# Side-chain changes in a minibinder against the toxin RelE

The target is the bacterial addiction module toxin RelE: MAKKYVVVITPSAQKDLNEIKSYFTNVLKTSSNSVFEKFLEQVRILKNHPFTYSVHQDPLLKLIGYRVIPIDNYLMFYVVRGNVVQIHRVLYAKRNYMLLLGFEK

The starting minibinder is: PLSPEELVRLYSRGDAEDKPGDGFIRFRLAFGDNPDLMIVLIDPDDDDLKSPESMPDFLADVREALASLVPDPEVVDRFIAALYRAMLEYAERQ

The two are predicted to dock like this:
Amino acid sequence: MAKKYVVVITPSAQKDLNEIKSYFTNVLKTSSNSVFEKFLEQVRILKNHPFTYSVHQDPLLKLIGYRVIPIDNYLMFYVVRGNVVQIHRVLYAKRNYMLLLGFEK
Amino acid sequence: PLSPEELVRLYSRGDAEDKPGDGFIRFRLAFGDNPDLMIVLIDPDDDDLKSPESMPDFLADVREALASLVPDPEVVDRFIAALYRAMLEYAERQ
Repeated sequence: MAKKYVVVITPSAQKDLNEIKSYFTNVLKTSSNSVFEKFLEQVRILKNHPFTYSVHQDPLLKLIGYRVIPIDNYLMFYVVRGNVVQIHRVLYAKRNYMLLLGFEK
Repeated sequence: PLSPEELVRLYSRGDAEDKPGDGFIRFRLAFGDNPDLMIVLIDPDDDDLKSPESMPDFLADVREALASLVPDPEVVDRFIAALYRAMLEYAERQ
């Protein structure tokens, strides 16, 4: 049997997803269905193949073990710990995500 | 200690306007006021979840995963029991 991973998200990642949906609804006035269908697809991949994306090359992200998936204009940051995939953040790609991840002063 | 209801909340597909509609069932794992709370994402289309015969193996995988995150085995056991009940209720509604 292929090893299956349990996928979890942090409350910060859940908040990130809620903000993305709110932005589409309230600012863009359009559907976010396409973005969330892609999020669903990536989570399904991670469940069986969590190492599909390599660890990020930035020394601080690499130390933590962050892997990054681009989803449209967003970046999904996750780590693998044992048989758990932990999605930590889903952030707009043009934001200062190093600051938002807590690596900058 | 936390009750099963305090440890698990079930979110179905088909969102209120301000919630994501990504199709996953969400179970929240909480430890008092711990900001490192986790939300377990369960794919309702997973073949392992559609049969009572496969559910014990899935729950064992979840237990192993949570044991690495949660040091207290009694909390893990309570979460697994709550998850099992929520999955049975979800399956009954389908």

All structures and binding effects described here, however plausible, are computed predictions and not measurements.

## The binder's second helix and second strand

The first candidate, with E64->S in the binder's second helix, is predicted to be on par with the starting design. Neither can be placed reliably on RelE, so no contacts can be compared, and the change is not kept.

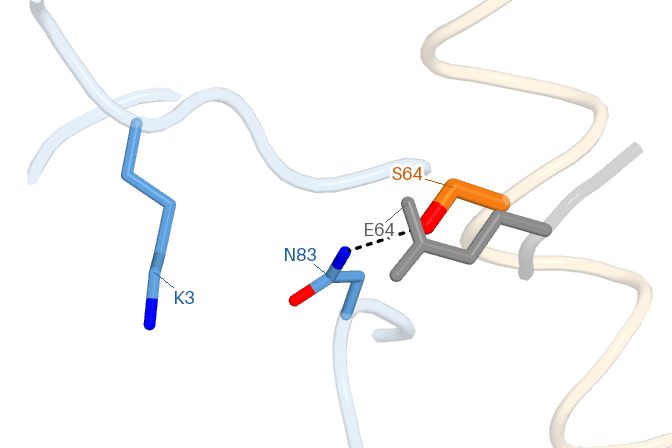
E64->S near target K3 and N83, with the old side chain in gray, the new one in orange and target residues in blue. Dashes in these pictures mark polar contacts in a single prediction; the discussion ignores those that don't recur across predictions.

The variant with D36->Y, L37->P and I39->T behaves in the model as an improved binder, and all three changes are carried forward. A defined complex now appears. In a binder loop, Y36 lies against target P11, Q14, K15 and N18, while P37 grazes the same region. In the second strand, T39 forms a backbone hydrogen bond with target I9. An aromatic ring on a helix and pairing along a strand plausibly fix the orientation together, but no single change can be credited.

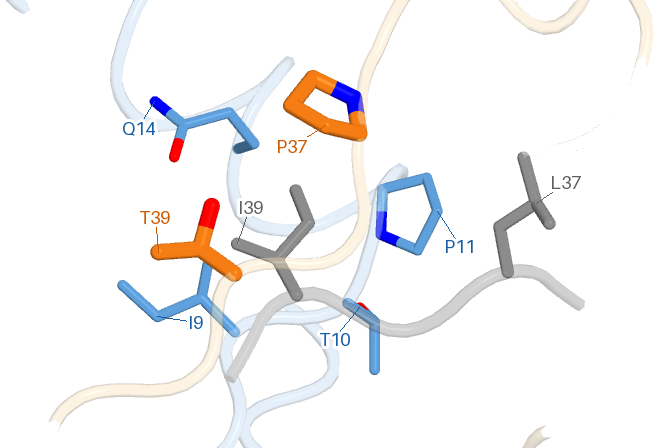
I39->T and L37->P beside target I9, T10, P11 and Q14.

Judged against this design, the predicted hold of the L69->Q, L83->R variant is firmer, making it the best design so far. Binder L69 packs against target V8 and Q86, whereas glutamine only brushes Q86. Position 83, in the third helix, makes no lasting target contact with either side chain. Elsewhere, binder D43 gains a salt bridge to target R44, which loses a hydrogen bond with binder D22. The gain may therefore be indirect, since the changed residues add no contacts themselves.

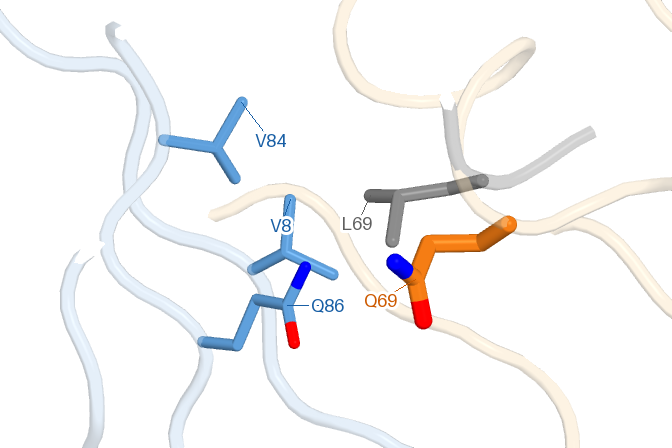
L69->Q beside target V8, V84 and Q86.

## The strand pairing and its flanks

With E17->K and L41->A, the binder is expected to be far poorer than the best design so far, and its placement becomes uncertain. Binder E17 has a backbone hydrogen bond to target K21, which a lysine might repel. Binder L41 pairs with the backbone of target V7 and rests its side chain on target I9, F39 and V43. Either change could be responsible.

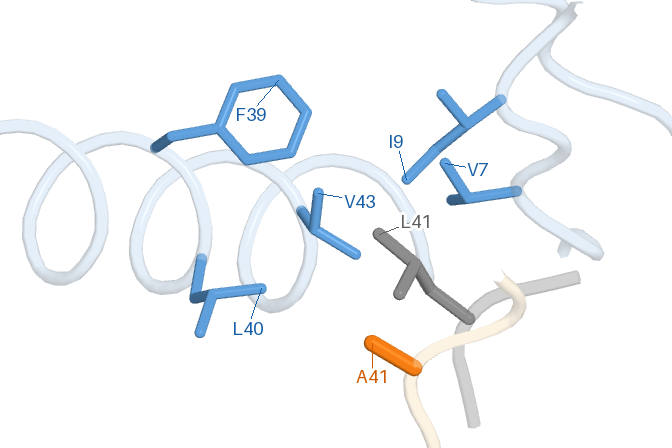
L41->A among target V7, I9, F39, L40 and V43.

Variant D61->A is modelled as a severely compromised binder. In the binder's second helix, D61 lightly touches target V6 and N83, while alanine packs against V6. Binder D22, P37 and F58 also gain contacts, but binder A65 leaves target V6 and the salt bridge from binder D43 to target R44 breaks. These losses may outweigh the gains, although the contacts do not fully explain so large a drop.

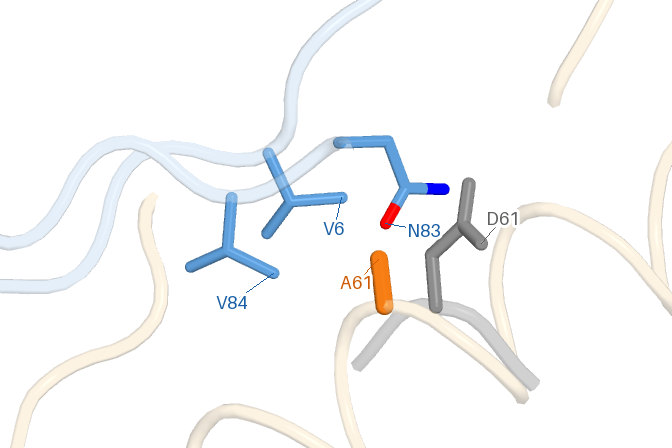
D61->A near target V6, N83 and V84, with the old binder laid onto the new pose.

With L41->A alone, the predicted grip is far looser, and no reliable complex forms. This change therefore suffices for the loss seen when it accompanies E17->K. Alanine can still make backbone hydrogen bonds, so the likely cause is the missing leucine bulk against the hydrophobic patch of target I9, F39 and V43.

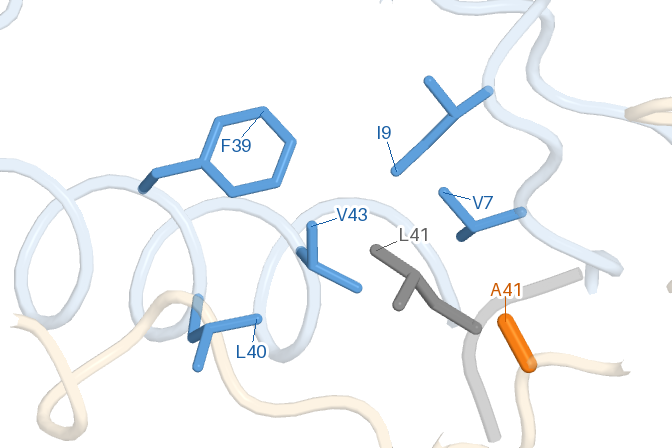
L41->A among target V7, I9, F39, L40 and V43, with the variant laid onto the earlier design's pose.

## The binder's loops

K19->H with D61->E likely gives a far poorer binder than the best design so far, with no dependable placement. Loop residue K19 lies against target E37, where a long, positive side chain seems better suited than a shorter, mostly neutral histidine. Glutamate at binder position 61 keeps the charge but lengthens the side chain. The two effects cannot be separated.

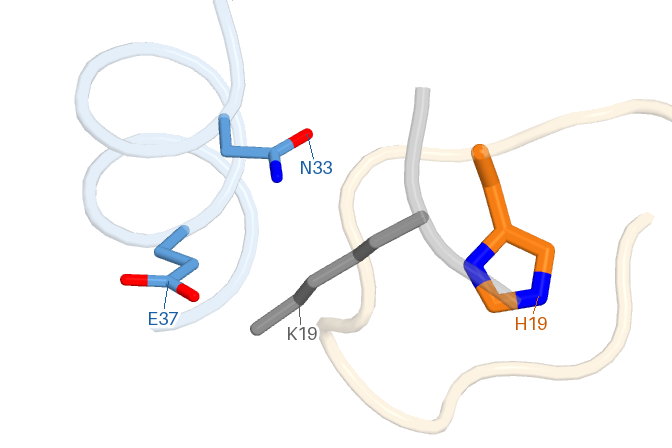
K19->H near target N33 and E37, with the variant laid onto the earlier design's pose.

Variant D18->F behaves in prediction as a much weaker binder, again without a settled position on the target. Binder D18 forms a salt bridge with target K21. Phenylalanine removes the charge and puts a bulky ring into the loop, and either could account for the loss.

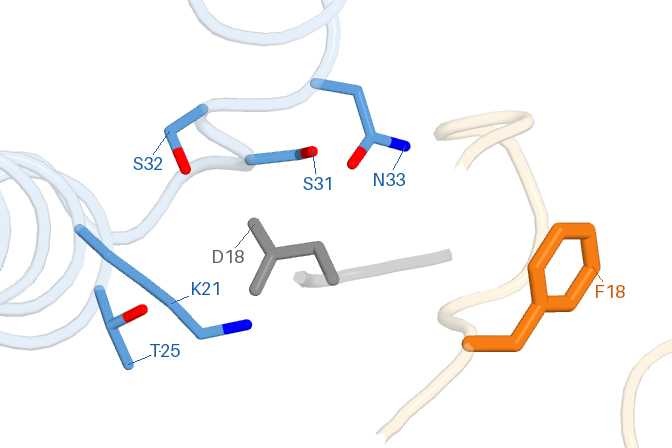
D18->F near target K21, T25, S31, S32 and N33, with the variant laid onto the earlier design's pose.

The computed hold of the A16->I, D48->G variant is far looser than that of the best design so far, and the complex is no longer well defined. Binder A16 has no persistent target contact, but binder D48 forms a salt bridge with target K4, which glycine cannot do. The lost charge is a plausible cause, though isoleucine may also disturb its own loop.

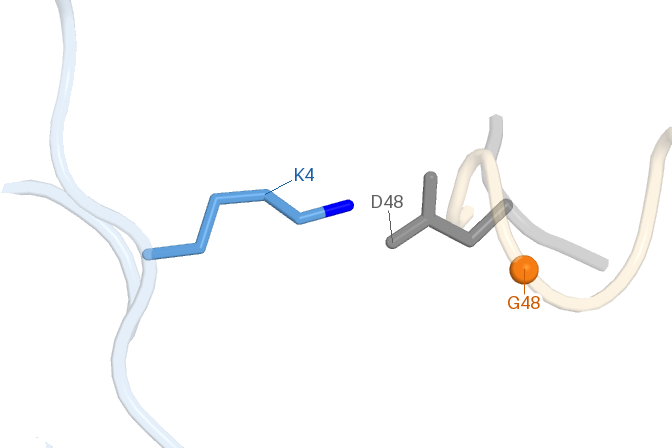
D48->G near target K4, with the variant laid onto the earlier design's pose.

K19->S with Y36->F is expected to make a far poorer binder, whose position cannot be assigned. Serine lacks the reach and charge that binder K19 presents to target E37. Phenylalanine keeps the ring of binder Y36 but drops its hydroxyl, beside the polar target residues Q14, K15 and N18. Because the changes come together, the hydroxyl is not shown to be necessary.

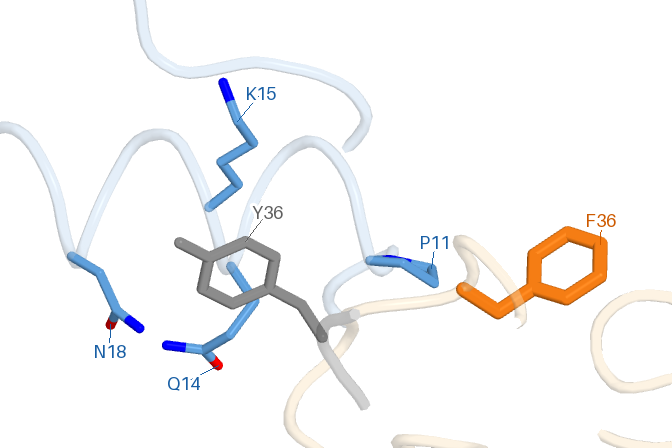
Y36->F beside target P11, Q14, K15 and N18, with the variant laid onto the earlier design's pose.

Variant D18->F, R63->A emerges from the modelling as a badly compromised binder with no trustworthy placement. Binder R63, in the second helix, has no stable contact with RelE. Since D18->F alone, which forfeits the salt bridge to target K21, does similar harm, little is learned about position 63.

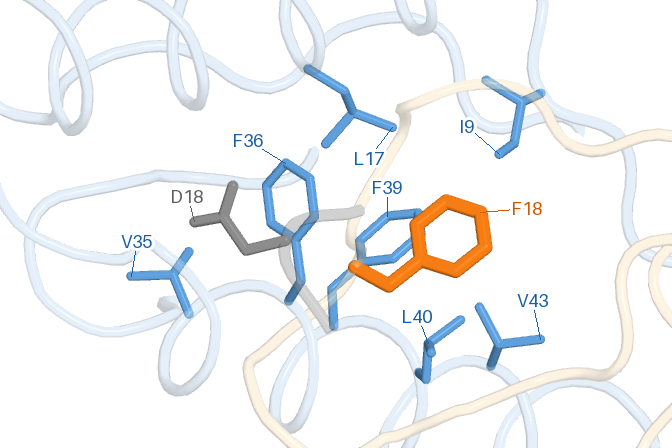
D18->F with target I9, L17, V35, F36, F39, L40 and V43, the variant being laid onto the earlier design's pose.

With A16->W, T39->G and D43->Y, the predicted hold is far looser and the binding mode is lost. Binder T39 pairs with target I9 and hydrogen-bonds to target Q14, whereas glycine has no hydroxyl and tends to destabilize strands. Tyrosine cannot replace the salt bridges from binder D43 to target R44 and K47, and tryptophan adds bulk at the previously uninvolved position 16. Any of these could contribute.

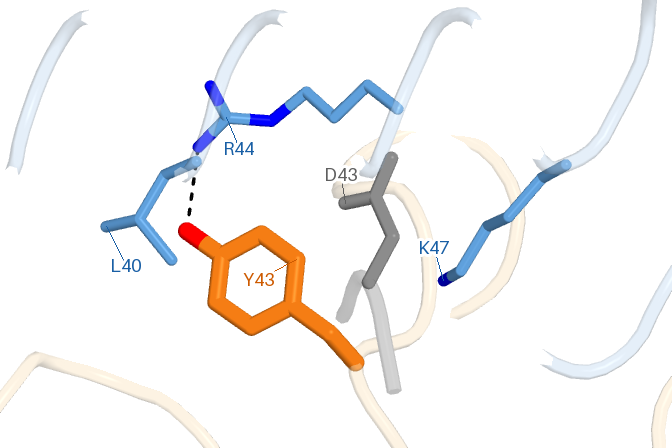
D43->Y near target L40, R44 and K47.

## The second strand and the supporting helices

M38->Y in the binder's second strand likely gives a better binder, and it is carried forward. Methionine packs against target V8 only, while tyrosine covers both V8 and P11. Binder Q69 also settles against target Q86, although binder N34 leaves target P11 and binder D46 loses its salt bridge to target K47. Aromatic rings pack well on proline, which probably explains the net gain.

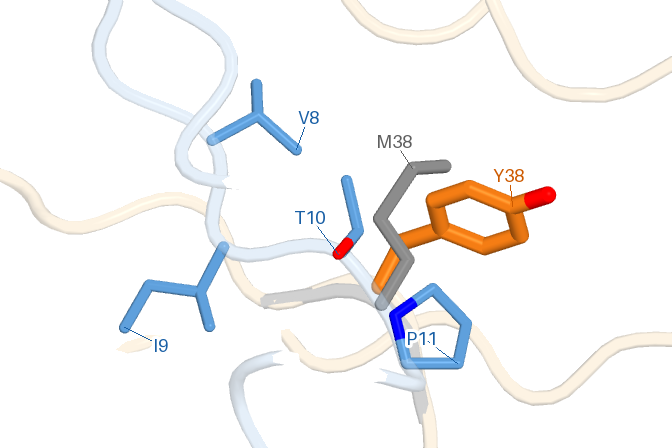
M38->Y beside target V8, I9, T10 and P11.

Variant E17->Y, E64->D is predicted to behave as a much weaker binder than this new best design. Binder E17 only skims target K21, whereas tyrosine packs against target Q14, L17 and F36. The shorter D64 gives up a faint contact with target N83. Despite further new contacts, binder T39, L41 and A65 lose their packing on target I9, F39 and V6, respectively. The added contacts appear to come at the expense of the central fit.

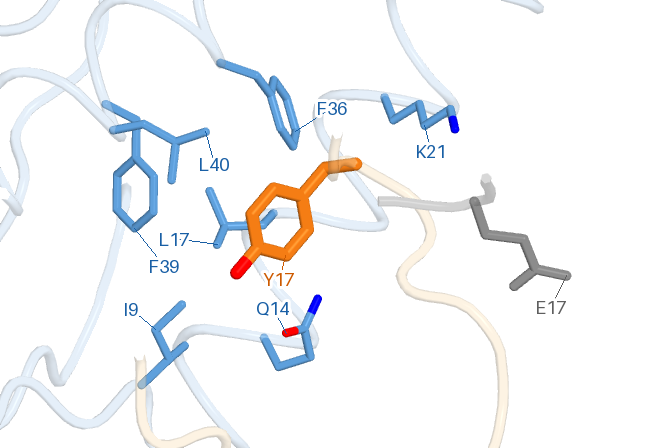
E17->Y among target I9, Q14, L17, K21, F36, F39 and L40, with the old binder laid onto the new pose.

The modelled hold of the D77->E, E89->V variant is far looser, and its placement is unreliable. Both positions lie in the binder's third helix and make no steady contact with RelE, so contacts offer no explanation. Valine's low helix propensity suggests a possible effect on the fold.

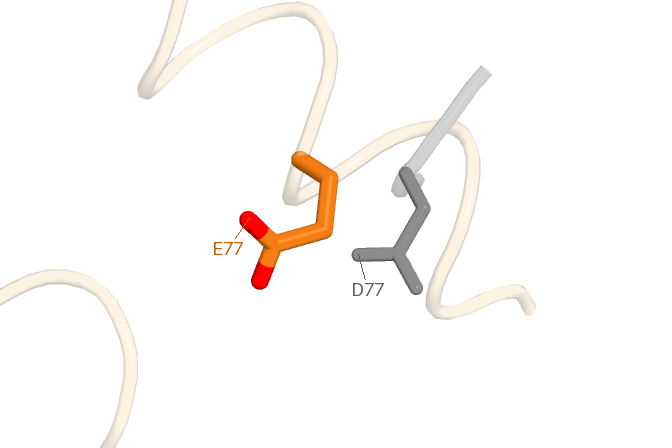
D77->E, with no target residue close enough to draw.

M87->G, also in the third helix, likely gives a far poorer binder. Neither side chain engages RelE steadily, yet binder T39 and L41 lose their packing on target I9 and F39, while binder D22 and F24 gain contacts. Glycine may weaken the helix and thereby shift the binding face.

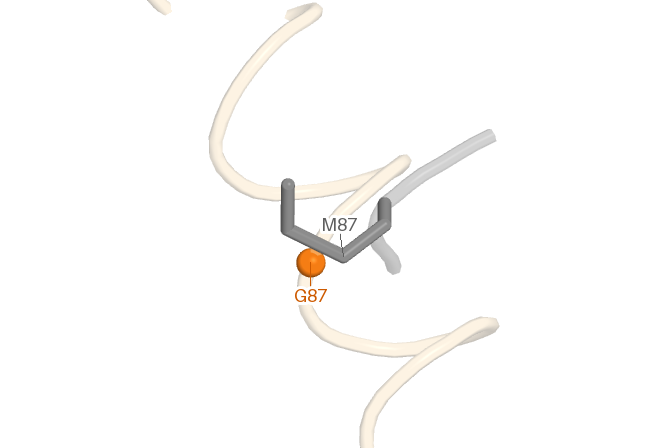
M87->G, with no target residue close enough to draw.

## What RelE wants from a binder

The best design overall carries D36->Y, L37->P, M38->Y, I39->T, L69->Q and L83->R. It has a well-defined modelled interface and is predicted to bind far better than the starting design.

Its sequence is: PLSPEELVRLYSRGDAEDKPGDGFIRFRLAFGDNPYPYTVLIDPDDDDLKSPESMPDFLADVREALASQVPDPEVVDRFIAARYRAMLEYAERQ

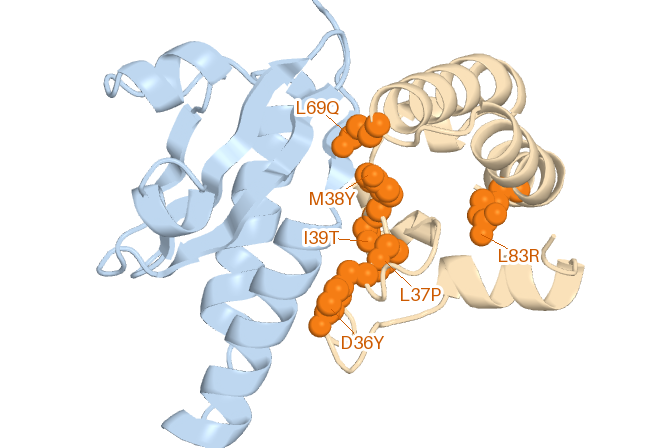
The final complex, with the target in pale blue, the binder in pale orange and side chains that differ from the start as orange spheres.

The predictions favor a binder strand paired with target V7 and I9. It carries a sizeable hydrophobic side chain at position 41 against target I9, F39 and V43, an aromatic ring at 38 over target V8 and P11, and threonine at 39 near target Q14. Binder Y36 and P37 extend the interface onto the adjacent target helix, while A65 and Q69 cover target V6, V84, V8 and Q86.

Around this center, the models favor keeping complementary charges: binder D18 near target K21, K19 near target E37, D43 near target R44 and K47, and D46 and D48 near target K4. Of these, only D18 is tested alone. The predictions disfavor alanine at binder positions 41 and 61, phenylalanine at 18, glycine at 87, and new peripheral contacts that come at the cost of the central packing.